# A minibinder against a SOUL heme-binding protein

The surface covered by the binder combined a helix, the edge of a sheet and several loops, one of them rich in proline and aromatic residues. It belonged to a SOUL heme-binding protein from Clostridiaceae, whose sequence here may represent a single domain.

Target sequence: MSRYETAPYTVLIKEDNFELRQYDTYYTAAVEETSLNGSSGFNTIFDYISGNNEEQKKISMTTPVFNEMGKQTATTEFVMPSTLTGDTLPLPVNKRIRIKKNDPRLAASVTFSGTVSDSKIRDYEKKLIEWISKNGLNPTGNFYLARYNPPFIPPFLRRNEVLIDIIKDNAPQI

The binder was a helical protein of 64 residues.

Starting binder sequence: NEEFEKILKKIREYNSELADEIEEAYKKYGDKFLEEFIKESKKVFADENSADFLQFKAKYYEKQ

All structures and binding effects described here were inferred by computation, and none was observed experimentally. The starting design could not be placed on the target with confidence. Each design made one substitution in the current lead, the best binder up to that point, and was compared with it.

## The binder's fourth helix

The Gln55Arg variant was expected to show stronger binding than the starting design. Whereas the glutamine had no reliable placement, the binder's Arg55 lay against Phe42, Arg147 and Pro151 of the target and formed a hydrogen bond to the backbone of Asn149. Arginine combines a long stem with a flat group of hydrogen-bond donors, which probably suited this mixture of rings and exposed backbone well enough to offset the nearby positive charge of Arg147. This design became the current lead.

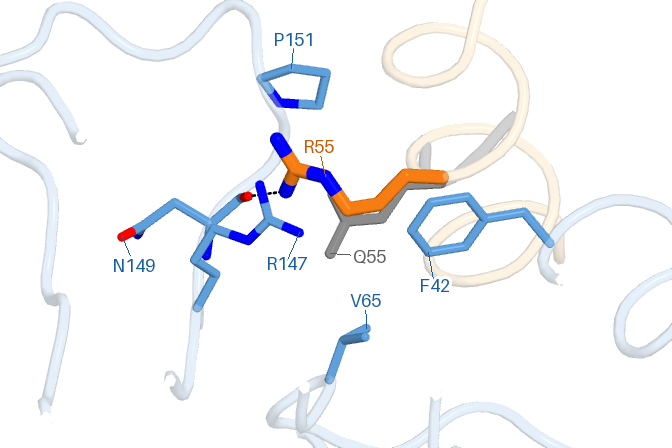
Gln55Arg beside target Phe42, Arg147, Asn149 and Pro151, with the old side chain in gray, the new one in orange and target residues in blue. Throughout, dashed lines are the polar contacts of just the one model drawn; the discussion ignores those that don't recur across predictions.

Tyr60Phe was predicted to leave the binder less able to bind the target. In the current lead, Tyr60 rested on the target's Tyr4, Asn149 and Pro150 and was hydrogen-bonded to the backbone of Tyr148. The variant had no dependable pose. Since phenylalanine differs only in lacking the hydroxyl, that group probably supplied the hydrogen bond and helped to position the ring.

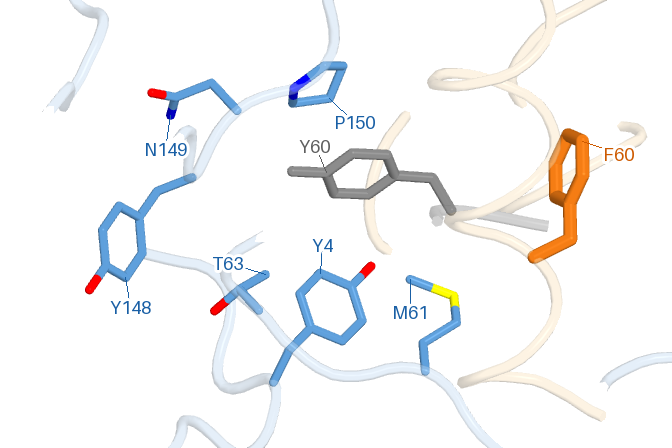
Tyr60Phe, superposed on the earlier design's pose, near target Tyr4, Tyr148, Asn149 and Pro150.

In the calculations, the Phe56Tyr variant associated with the target less readily than the current lead. The binder's Phe56 had been seated against target Pro151 and Phe152, and with tyrosine the complex became uncertain. A hydroxyl is costly to bury without a partner, and these two nonpolar side chains could offer none.

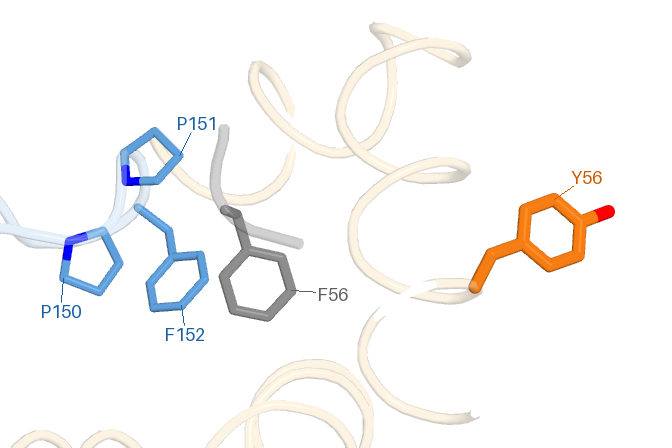
Phe56Tyr, overlaid on the earlier design's pose, with target Pro150, Pro151 and Phe152.

## The third helix and the proline-rich loop

Weaker binding was predicted for Phe37Ser. The binder's phenylalanine had covered Phe152 and Pro154 of the target, while the serine variant could not be positioned reliably. Aromatic rings pack well against both proline and other aromatics. A small, polar serine would leave most of that surface uncovered and might also loosen the binder's own helical bundle.

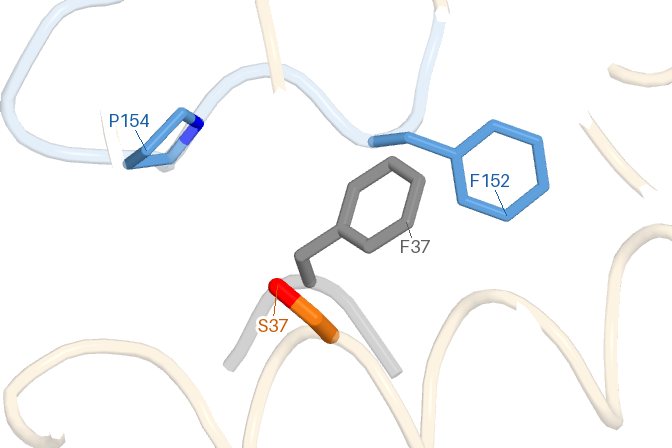
Phe37Ser next to target Phe152 and Pro154.

The Glu40Tyr variant was judged computationally to be less able to bind. The binder's Glu40 had played two roles, lying along target Phe152 and Pro155 while forming a salt bridge with Arg158. No convincing pose emerged with tyrosine. Its ring might have packed against the loop, but it could not replace the negative charge, which was the likely shortcoming.

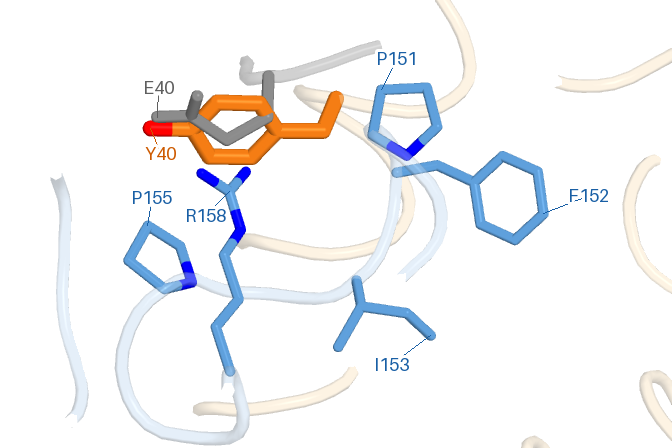
Glu40Tyr among target Phe152, Pro155 and Arg158.

With Phe33Leu, the binder was expected to associate far less readily than the current lead. Phe33 had rested on the target's Pro154 and Leu157, and the leucine variant lacked a well-defined placement. Leucine is also hydrophobic, but it is smaller and has no flat face. The size of the setback suggested that the shape of the ring mattered, whether against the target or within the binder.

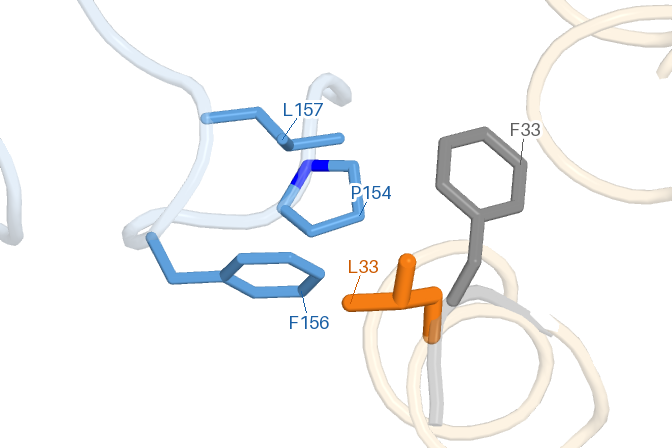
Phe33Leu, superposed on the earlier design's pose, by target Pro154, Phe156 and Leu157.

## Along the fourth helix

The Tyr60Ile variant was predicted to bind more weakly than the current lead, and its position on the target was unresolved. Isoleucine offered neither the ring that had met target Tyr4, Asn149 and Pro150 nor a side-chain donor for the backbone of Tyr148. As with phenylalanine, a purely nonpolar residue seemed insufficient at this binder position.

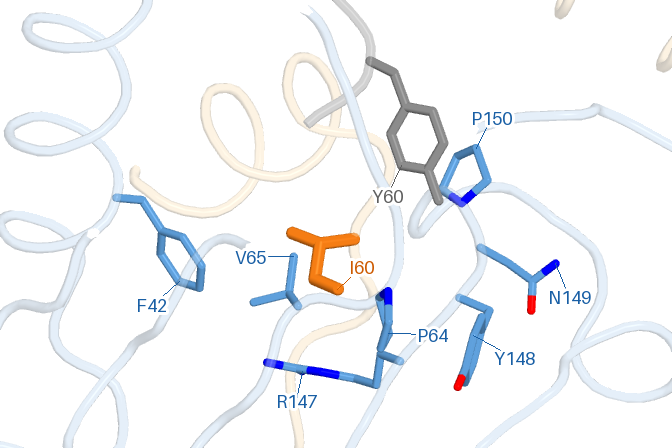
Tyr60Ile, overlaid on the earlier design's pose, near target Tyr148, Asn149 and Pro150.

Asp52Asn left the binder, by prediction, less able to engage the target. Its aspartate had touched only target Pro151, and the asparagine variant gave no trustworthy pose. That contact did not explain why removing a charge while keeping nearly the same shape should matter. One possibility was that aspartate stabilized the beginning of the binder's fourth helix.

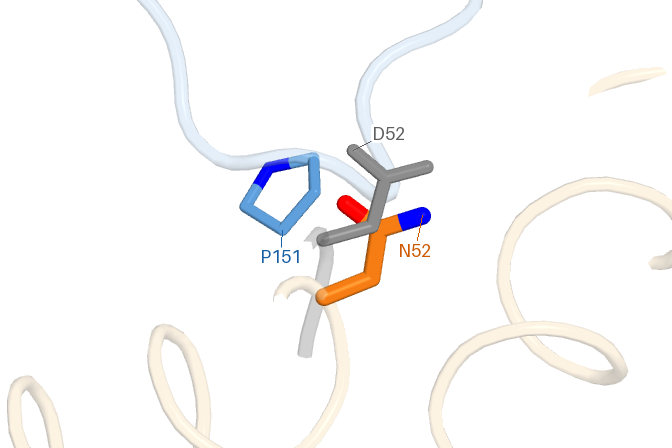
Asp52Asn beside target Pro151.

The modelled Leu54Val variant associated less readily than the current lead. The binder's Leu54 had reached Ser39 and Asn43 on the target's helix, but with valine the arrangement of the two proteins was in doubt. Valine is shorter and branches close to the backbone, so it may have lost reach while also suiting a helix less well.

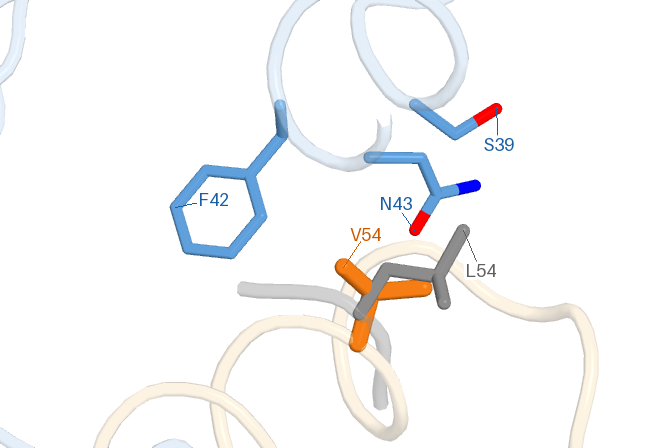
Leu54Val facing target Ser39, Phe42 and Asn43.

Phe56Gln was expected to weaken binding. It removed the binder's ring from against target Pro151 and Phe152, and no reliable pose remained. Glutamine and the earlier tyrosine both brought a polar group to this position, so together they suggested a preference for an entirely nonpolar side chain.

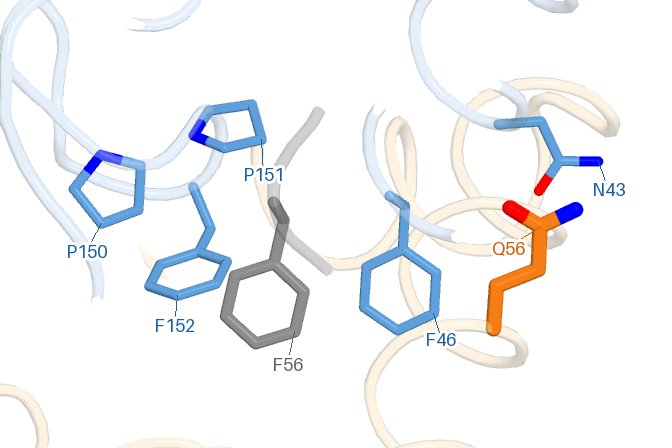
Phe56Gln, superposed on the earlier design's pose, with target Pro150, Pro151 and Phe152.

## The margins of the interface

The Tyr61His variant was predicted to be less capable of binding than the current lead. Just beyond the binder's fourth helix, Tyr61 had leaned on the target's Phe46, whereas the histidine variant could not be placed securely. The smaller, more polar imidazole was probably a poorer cover for an exposed phenyl ring.

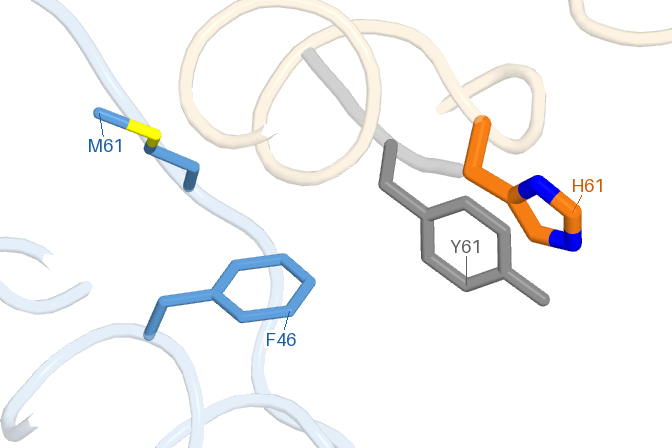
Tyr61His near target Phe46 and Met61.

Association was computed to be less favorable with Glu36Leu. The binder's Glu36 had lain against target Pro154 and Phe156, and the leucine variant had no settled pose. These nonpolar neighbors might have seemed to invite leucine, so the contacts gave no clear explanation. Glutamate may have suited a partly exposed site by packing its stem while keeping its charge in water.

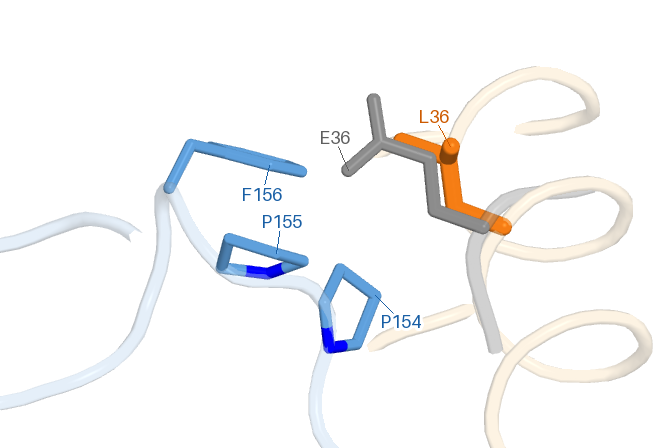
Glu36Leu alongside target Pro154, Pro155 and Phe156.

The Ile11Val variant was expected to bind more weakly. Ile11, on the binder's first helix, had been one of several side chains gathered around target Phe152. Valine is only one carbon smaller, yet the pose became unreliable, perhaps because a gap opened in that cluster.

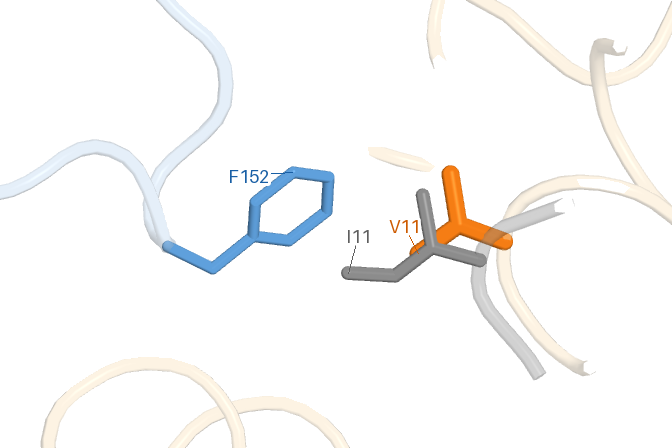
Ile11Val next to target Phe152.

Glu62Trp was predicted to reduce the binder's ability to bind. Glu62, near the binder's C-terminus, had made no consistent contact with the target, and the tryptophan variant yielded no credible pose. No lost contact could account for the result. The run of uncertain poses suggested that the current lead was only marginally placed and easily disturbed.

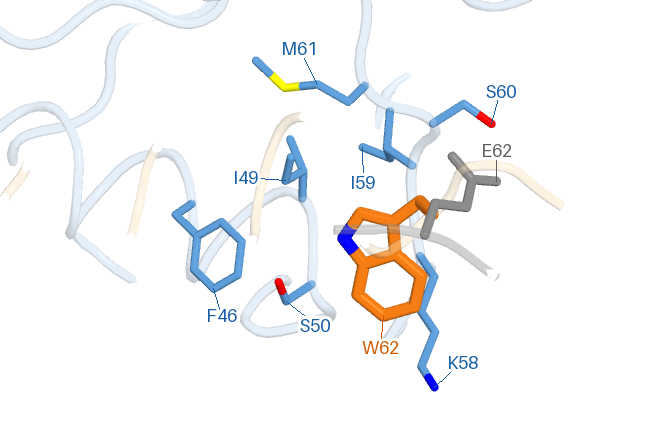
Glu62Trp in the vicinity of target Phe46, Ile49, Lys58 and Met61.

## Where the fourth helix met the target's helix and sheet

As modelled, the Arg55Met variant associated less readily than the current lead, and its placement was uncertain. Methionine kept a long chain that might have met target Phe42 and Pro151, and it removed the like-charge pairing with Arg147. Its side chain could not, however, donate a hydrogen bond to the backbone of target Asn149. Length and hydrophobicity apparently did not compensate for arginine's polar head.

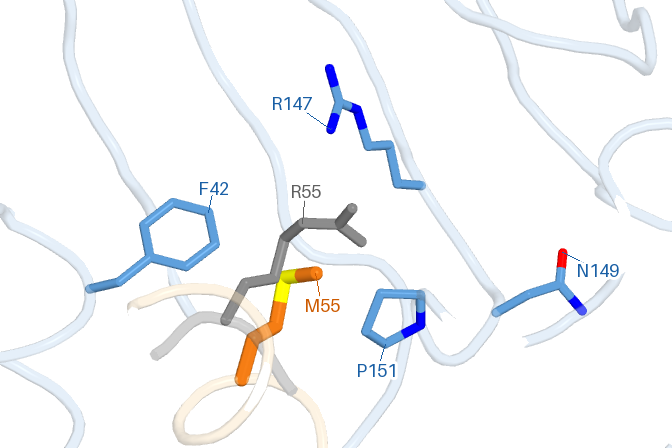
Arg55Met among target Phe42, Arg147, Asn149 and Pro151.

Leu54Asn was also expected to give weaker binding. Although the binder's leucine had neighbored the polar Ser39 and Asn43 of the target, asparagine produced no dependable pose. Like valine, it offers less nonpolar surface than leucine and favors helices less, and either difference could have mattered.

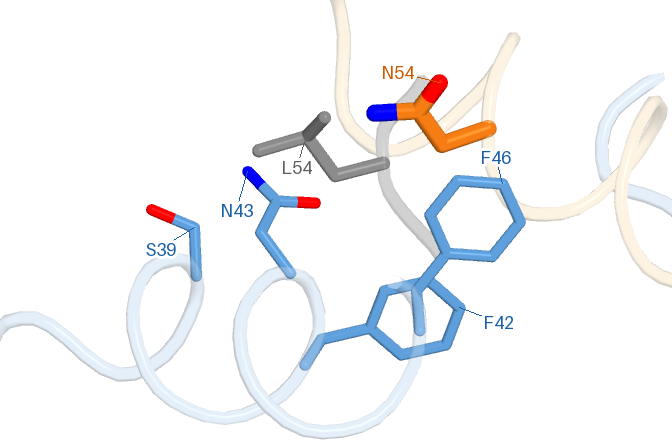
Leu54Asn facing target Ser39, Phe42, Asn43 and Phe46.

The Lys59Gln variant was predicted to leave the binder far better able to bind the target. Lys59 had been hydrogen-bonded to the backbone of target Thr62 and had touched Thr63 and Val65. Gln59 preserved the hydrogen bond and the Val65 contact, giving up only Thr63. Elsewhere, the binder's Glu17 and Glu21 came into contact with target Arg3.

The local contacts alone did not explain so large a gain. A neutral amide may have been easier to bury than lysine's charge, particularly near the binder's Arg55 and the target's Arg147, and may have let the whole binder settle more closely. This design, carrying both Arg55 and Gln59, became the current lead.

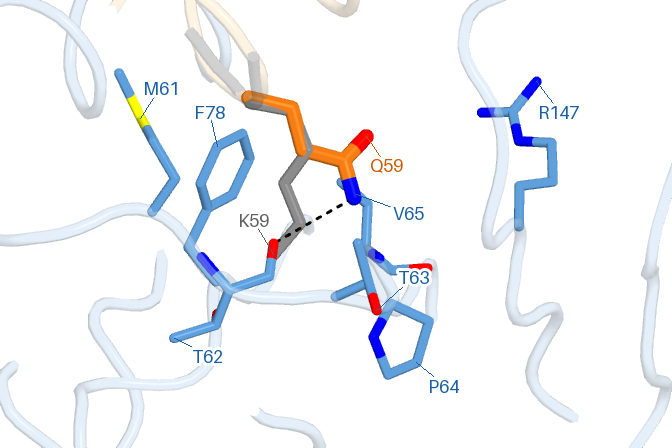
Lys59Gln beside target Thr62, Thr63, Val65 and Arg147.

The Arg55Gln variant, which restored the original residue while keeping Gln59, was computed to associate less readily than the current lead. Here the pose survived, allowing a direct comparison. Arg55 had contacted target Phe42, Val65, Arg147 and Pro151 and bonded to the backbone of Asn149, but Gln55 retained only Phe42. Taken with the methionine variant, this suggested that the site called for both reach and a hydrogen-bond donor.

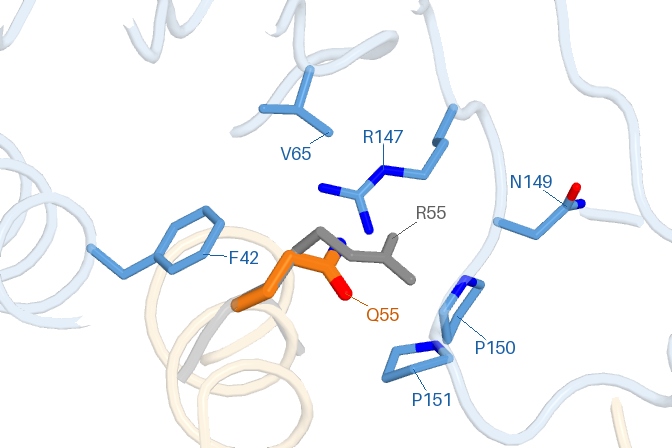
Arg55Gln with target Phe42, Val65, Arg147, Asn149 and Pro151.

## The face of the proline-rich loop

Far weaker binding was predicted for Phe37Trp. The binder's phenylalanine had fitted against target Phe152 and Pro154, and with tryptophan even this improved binder could no longer be placed with confidence. The larger ring system probably crowded the loop or neighboring binder residues. Since serine had also fared worse, the space appeared closely matched to phenylalanine.

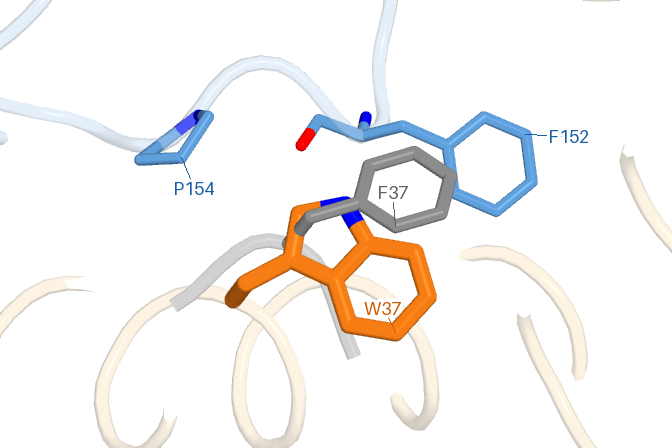
Phe37Trp against target Phe152 and Pro154.

## The complex as a whole

The best design overall carried Gln55Arg and Lys59Gln. It had a confidently modelled interface and was predicted to bind far better than the starting design.

Final binder sequence: NEEFEKILKKIREYNSELADEIEEAYKKYGDKFLEEFIKESKKVFADENSADFLRFKAQYYEKQ

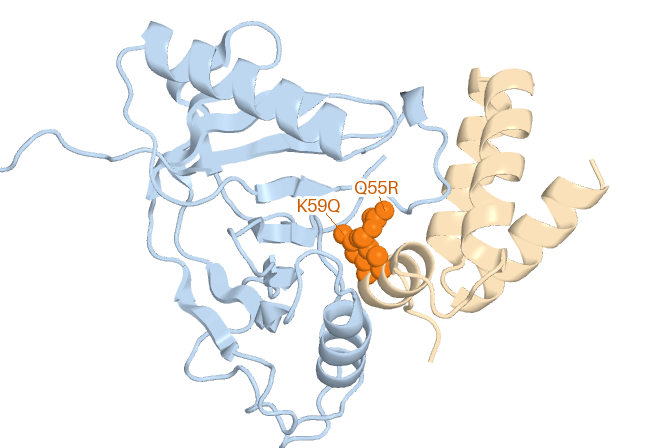
The whole final complex, with the target in pale blue, the binder in pale orange and the side chains that differ from the start as orange spheres.

The predictions favored a close-fitting, largely nonpolar cover for the target's loop from Pro150 to Leu157. On the binder, this meant phenylalanine at positions 33, 37 and 56 and isoleucine at 11. Against the target's helix they favored Leu54, which lay on Phe42 in the final complex, and Tyr61, which lay on Phe46.

The preferred polar residues on the binder were equally specific: a long arginine at 55 to reach the backbone of target Asn149, a neutral glutamine at 59 for the backbone of Thr62, and tyrosine at 60 for the backbone of Tyr148. Around the edge, the binder's Glu40 paired with target Arg158, and its Glu17 and Glu21 formed salt bridges with Arg3, although these last two were never varied. Keeping the binder's Glu36 and Asp52 was also favored, for less clear reasons.

The predictions argued against shrinking or enlarging the binder's fitted rings, adding polar groups at 56, removing hydrogen-bond donors at 55 or 60, keeping lysine at 59, and trading peripheral glutamates for hydrophobic bulk.